A surface rich in glycine poses an awkward problem for recognition, because much of what it offers is bare backbone. A partner has to lie close against it, satisfy its polar groups and find further purchase on the side chains nearby. The target here, a lysozyme inhibitor LprI-like N-terminal domain-containing protein from Rhodobacterales, presented such a site to a minibinder of 76 residues.

Target sequence: MRGGRIFGIGMALLLAARPAVAQDILYSDDATRACLTAAQDSVAQEACIGASANACMSANDLGGTTMGMGGCLDREYQYWDGLLNAYYQTAIARAKKMDAEVRAYTPEAAVAEQTLREMQRAWIPYRDAACDFERAQWGGGTGGGPAAVGCLMRMTGEQALSLGRFGYGQ

Starting binder sequence: MKDVLNDLRAMRGPEAAAGMNDFQYKAMFEETIKDAEKVDPELAEKLRKLLEEYGDDLEELKKKLAEIVEEVEKKQ

Predicted complex (target, then binder):
Amino acid sequence: MRGGRIFGIGMALLLAARPAVAQDILYSDDATRACLTAAQDSVAQEACIGASANACMSANDLGGTTMGMGGCLDREYQYWDGLLNAYYQTAIARAKKMDAEVRAYTPEAAVAEQTLREMQRAWIPYRDAACDFERAQWGGGTGGGPAAVGCLMRMTGEQALSLGRFGYGQ
Amino acid sequence: MKDVLNDLRAMRGPEAAAGMNDFQYKAMFEETIKDAEKVDPELAEKLRKLLEEYGDDLEELKKKLAEIVEEVEKKQ
């Protein structure tokens, strides 16, 4: 088993029939990025959520199917999830700076980092539960999947924009 | 048919499909029409006409959809 990390058997497993449907979704963040660049306030920013998923669904025959709808929504959800993680790190850095300043004169009030971490830790399971409830309202219908992923996209986009406004002093 | 009815029930009424924006709602409505065509072409045609007439007023579309669902359920 020299270089035993590589197996020809592993390559044979790649020949198993694969679902190719999701691989052909034409997705880009461009519609959302352009919308955010043009947005003048927080209301306009929040209206940008979904723009790339909508463009994705319009650009693909598969985007008009339930599976393709879910794929397009998931791709924009991933975009917002990435922004949320980046904006959270910036928000933490700002909260630490605020606490350092507050510690000089009211040390017991220097809890911005702690409460930000607690808020985000509580928000994640709340979002997941809210989106599970959205799925459940479909009673097993085929729209439950797209509804759940759309809920994740929306709530994650809203949280990302909120943390971004805090992290950059907006 | 059961899947079609479950989807229609989830899309009716003013609180329906809160996790979908208007574009997503209409896309799901069109997919549901396609599914209905396979099992009840007369229902599919009713739904298609409803979308054509009320596609720009989703609050009214949801109300009219509830009436169609009620009619279908009474036939059960």

Nothing was measured in a laboratory: every structure was computed, and every outcome was a prediction. The starting design, which had no reliable placement on the target, served as the first reference. Each variant was made by mutating the current reference and replaced it only if predicted to bind better.

With M28H+E31P applied, binding to the target was predicted to stay about the same. Both mutations lay in the binder's second helix, where histidine replaced a flexible nonpolar side chain and proline removed a negative charge. Proline usually strains a helix, but neither design settled on the target, so no effect on the interface could be traced.

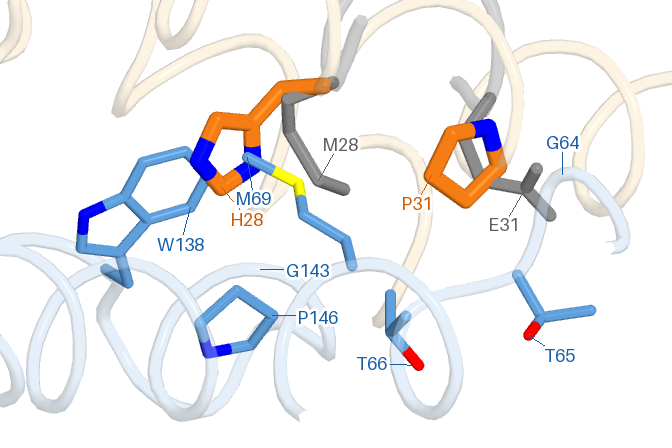
M28H+E31P is shown near target T66, M69 and W138, with old side chains in gray, new ones in orange and target residues in blue. Dashes in these pictures mark polar contacts in a single prediction; the description keeps to bonds found in a majority of the models.

With M20L+N21S, the modelled hold of the binder was essentially unchanged. These were mild substitutions in the loop between the first two helices, keeping position 20 hydrophobic and position 21 polar. The binding mode remained undefined, and neither mutation was kept.

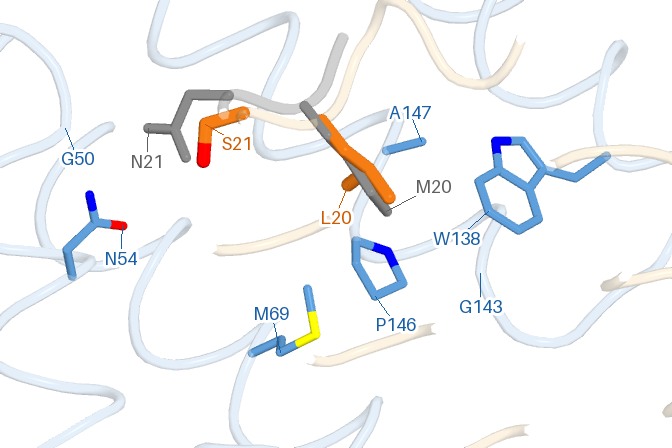
M20L+N21S is shown with target residues including N54, W138, P146 and A147.

D3H+M28V made the binder inferior to the reference in predicted binding. The first helix lost an acidic residue, while the second exchanged methionine for a shorter, β-branched side chain less suited to helices. Without a dependable complex for either design, the loss could not be assigned to one mutation.

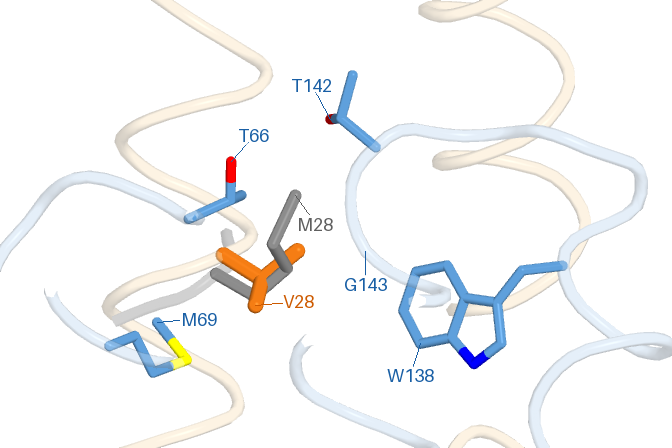
M28V is shown beside target T66, M69, W138, T142 and G143.

Once the binder acquired D7T+M11V, the complex was expected to be less stable. Two β-branched residues entered the first helix, at the expense of a carboxylate and a long hydrophobic chain. Either the helix or its binding surface may have suffered, but the placement was too uncertain to tell.

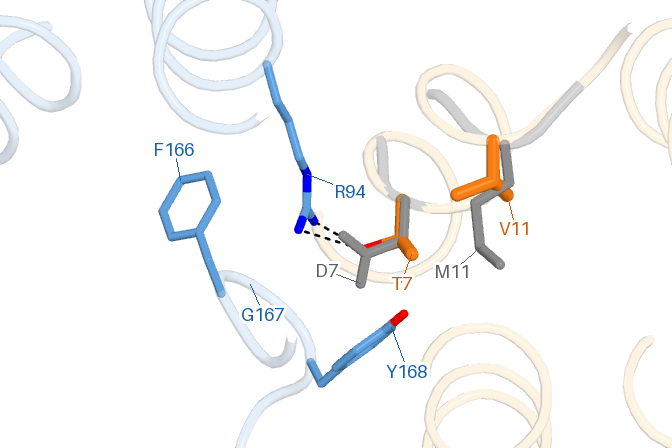
D7T+M11V is shown with the old binder laid onto the new pose, near target R94, F166, G167 and Y168.

The calculation for D7H+A18H suggested roughly unchanged binding. This variant did take up a defined position. Binder H7 lay against target W138, G141 and G143, and formed hydrogen bonds to the T142 side chain and the backbone of T142 and G143. In the binder's loop, H18 only grazed target E134 and R154. Plausible contacts thus came without a clear overall gain, and the starting design remained the reference.

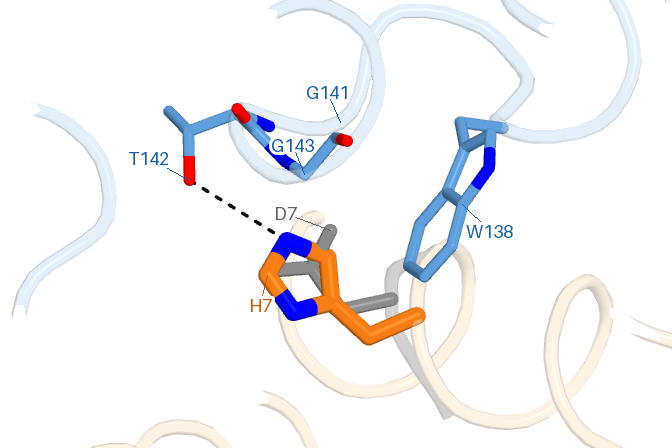
D7H is shown with target W138, G141, T142 and G143.

Checked in silico, A10L+A27L looked like a step down in binding. The first and second helices each exchanged a small alanine for a bulky leucine. Added hydrophobic surface helps only where there is room for it, although no trustworthy arrangement was available to show whether crowding was responsible.

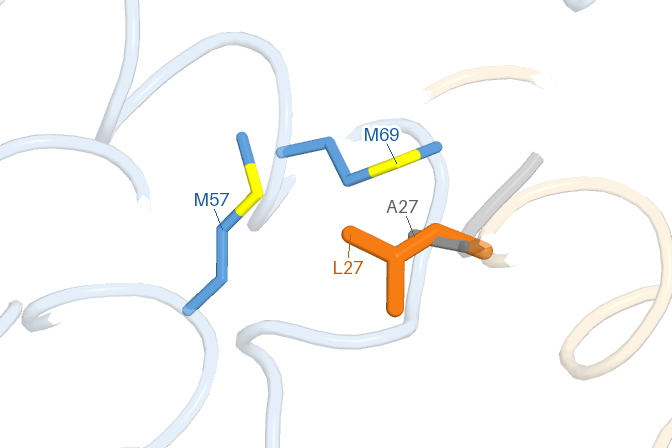
A27L is shown beside target M57 and M69.

With A10E+Q24Y applied, predicted binding was reduced. The first helix gained a negative charge and the second a phenolic ring, again without a settled binding mode. Both replacements of binder A10 had now accompanied a loss, which hinted at a preference for a small residue, though neither was tested alone.

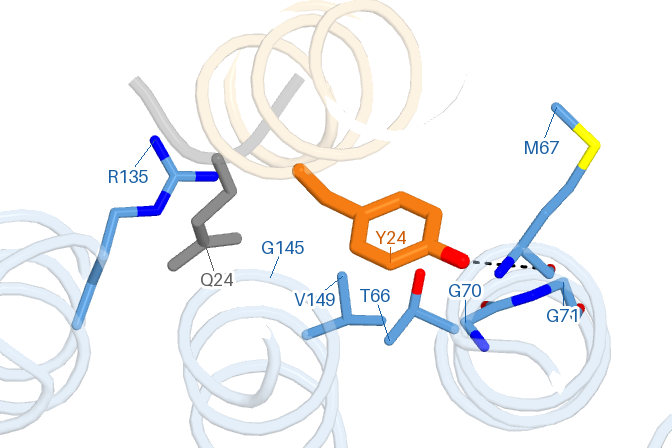
Q24Y is shown with the old binder laid onto the new pose, near target T66, M67, R135 and V149.

With N6G+Q24L, the computed grip on the target scarcely moved. Glycine removed an amide side chain from the first helix, and leucine made position 24 nonpolar. The pair did not fix the binder in place and was not carried forward.

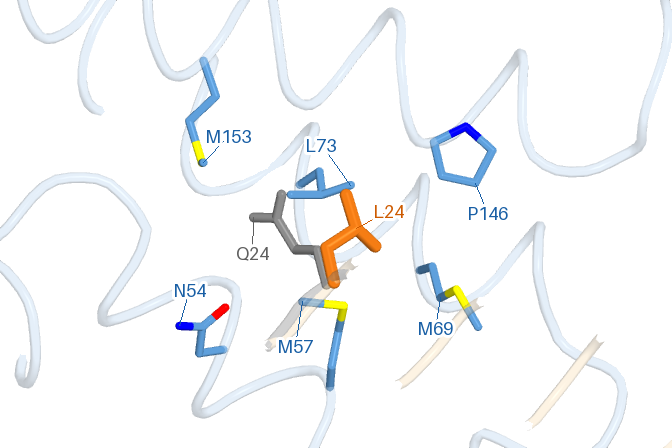
Q24L is shown among target N54, M57, M69, L73 and P146.

A17I+E31Q left the binder on par with the reference in predicted binding. Isoleucine added hydrophobic bulk to the loop, and glutamine neutralized position 31 with little change in size. No reliable contacts emerged, and the starting sequence still stood.

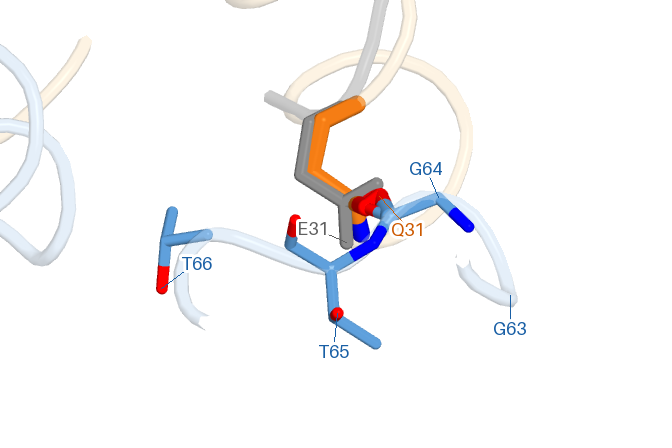
E31Q is shown next to target G63, G64, T65 and T66.

When the binder acquired G19S+E31H, the complex was predicted to be more stable. A defined interface appeared, with binder S19 in the loop resting against target E134 and C151. On the second helix, H31 met target T66 and formed a hydrogen bond to T142. An imidazole offers both a flat face and polar nitrogens, which plausibly suited the methyl and hydroxyl groups of these threonines. Either mutation could have driven the gain, and both entered the new reference.

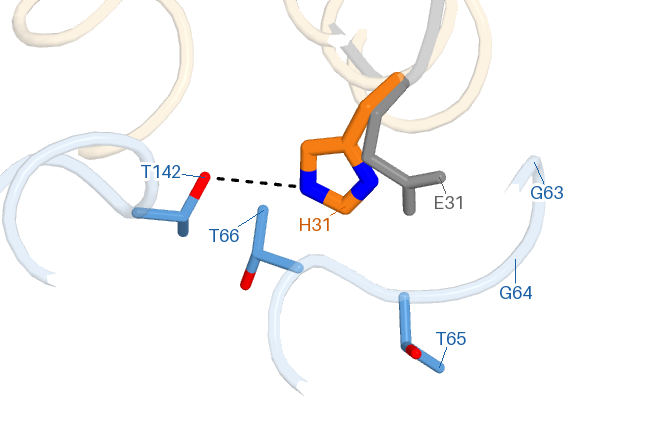
E31H is shown with target G64, T65, T66 and T142.

Modelling N6D+D7G suggested far poorer binding. In the reference, binder N6 formed a hydrogen bond to the backbone of target G139. Binder D7 nestled against target W138, G141 and T142, bonding to the T142 side chain and the backbone of T142 and G143. The variant lost its defined placement altogether. A carboxylate is a good acceptor for backbone amides and hydroxyls, so removal of D7 was a likely cause, and an aspartate one position earlier apparently could not stand in for it.

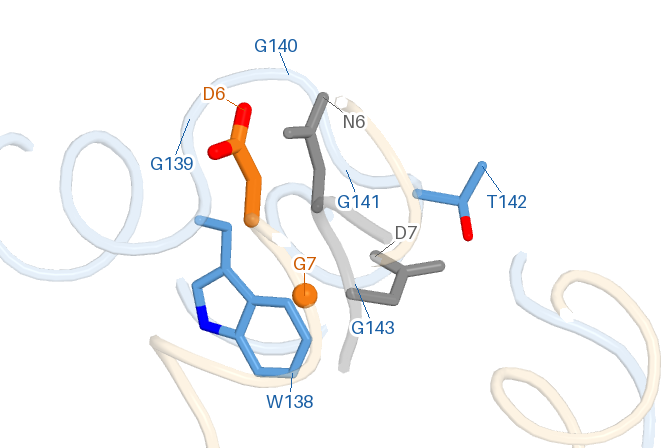
N6D+D7G is shown along the target segment from W138 to G143.

Examined computationally, A18M+A27K looked like an improvement in binding, and it became the reference. Binder M18 only brushed target E134, as alanine had, and K27 retained the contact with target M69. Lysine can lay its slender hydrocarbon stem against methionine while keeping its charge in water, perhaps fitting better than the branched leucine tried earlier. The mutated residues' own contacts explained little, but binder S19 gained a hydrogen bond to target R154.

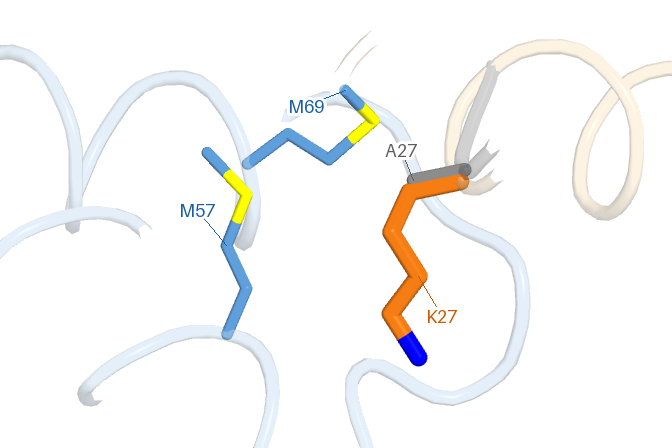
A27K is shown beside target M57 and M69.

With N6W+Q24F applied, predicted binding was enhanced. Binder Q24 had touched target M57 and formed a hydrogen bond to N54, whereas F24 gave up that bond and sat among target M57, M69, L73 and P146, a nonpolar cluster well suited to a phenyl ring. Binder W6 likewise traded a backbone hydrogen bond for packing over target G139 and G140, whose lack of side chains allowed a close approach.

Elsewhere, binder N21 took up a hydrogen bond to target N54, while binder S19 and H31 gained packing against target R154 and M69, respectively. Both mutations were carried forward, their separate shares unknown. Leucine and tyrosine at position 24 had brought no gain, but they had come with other mutations and before the binder had a stable placement.

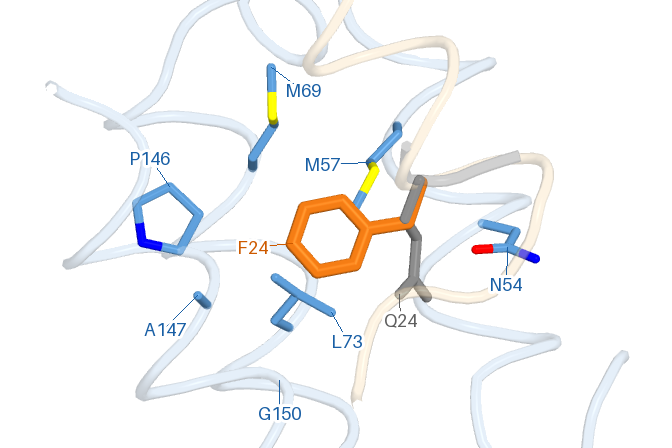
Q24F is shown among target N54, M57, M69, L73 and P146.

With G13S+M18V, the modelled hold on the target tightened, and this variant became the reference. In the binder's loop, G13 had made no consistent contact, while S13 just reached target Q137. Binder V18 skimmed target E134 and R154 much as methionine had. Such marginal contacts did not account for the gain, though serine and valine may have made the loop less flexible.

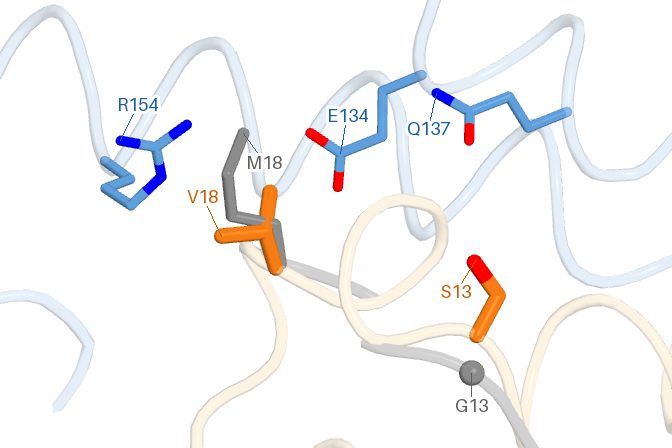
G13S+M18V is shown near target E134, Q137 and R154.

A16L+F23I made the binder far inferior to the reference in predicted binding. Loop residue A16 had lain against target Q137 and used its backbone to form a hydrogen bond to W138. Leucine touched W138 but lost both earlier interactions. On the second helix, F23 had spanned target N54, M57 and S58, whereas isoleucine reached only N54. Contact with target A147 also passed from binder M20 to F24. A displaced loop, the loss of a broad aromatic face, or both could have caused the decline.

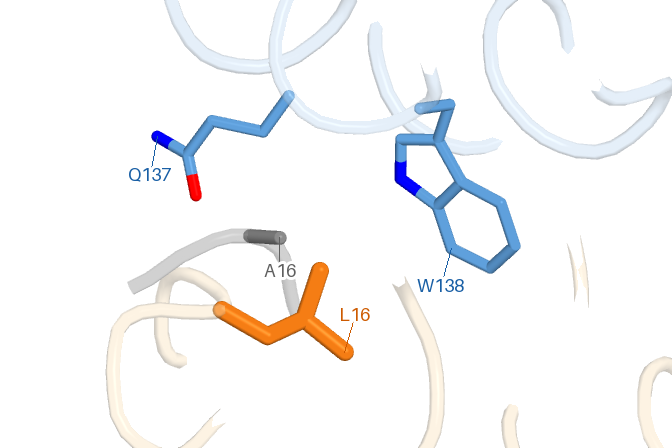
A16L is shown beside target Q137 and W138.

After the binder acquired E15Q+N21Q, the complex was expected to be much less stable. Loop position 15 lost its charge but stayed at the fringe of target E134 and Q137. At position 21, the amide, now one methylene further out, left target N54 and bonded to the backbone of I49. This suggested that reach mattered in the established interface, although an effect of the lost charge could not be excluded. The earlier N21S had been tolerated only in a binder with no settled contacts to lose.

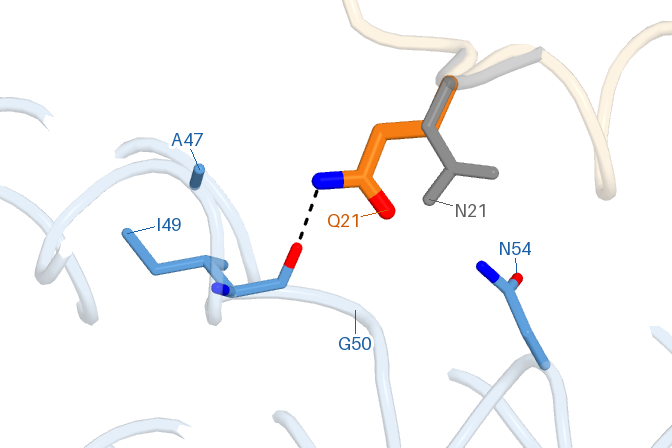
N21Q is shown with target A47, I49, G50 and N54.

The best design overall therefore carried N6W+G13S+A18V+G19S+Q24F+A27K+E31H. It was predicted to bind far better than the starting design, and its interface was modelled with confidence.

Final binder sequence: MKDVLWDLRAMRSPEAAVSMNDFFYKKMFEHTIKDAEKVDPELAEKLRKLLEEYGDDLEELKKKLAEIVEEVEKKQ

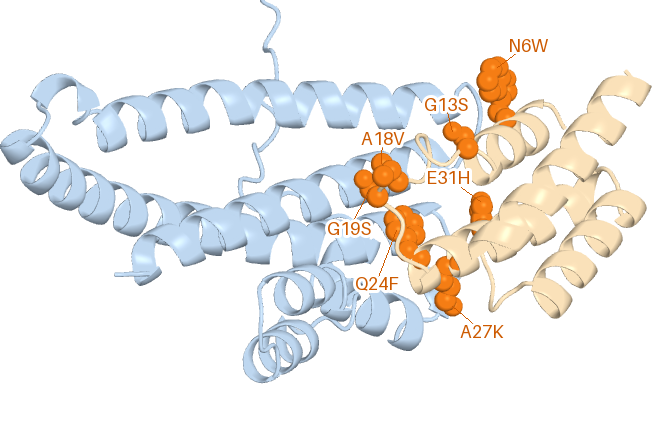
The whole final complex is shown with the target in pale blue, the binder in pale orange and the side chains that differ from the start as orange spheres.

The predictions favored a binder whose first helix fitted closely against the target's glycine-rich stretch. This meant a flat aromatic residue at binder position 6, a hydrogen-bonding side chain such as aspartate at 7, and a small A10 and flexible M11 against target W138. In the binder's loop, they favored a small residue at 16, a hydroxyl at 19 for target E134 and R154, a hydrophobic chain at 20 for W138 and A147, and a short amide at 21 for N54.

On the second helix, the favored design covered the patch around target M57 and M69 with phenyl rings at 23 and 24 and long, unbranched chains at 27 and 28, while histidine at 31 linked target G64 and T142. The changes to avoid, each inferred from paired mutations, were chiefly stripping the side chain from binder position 7, enlarging 10 or 16, removing the ring at 23, and lengthening 21 while neutralizing 15.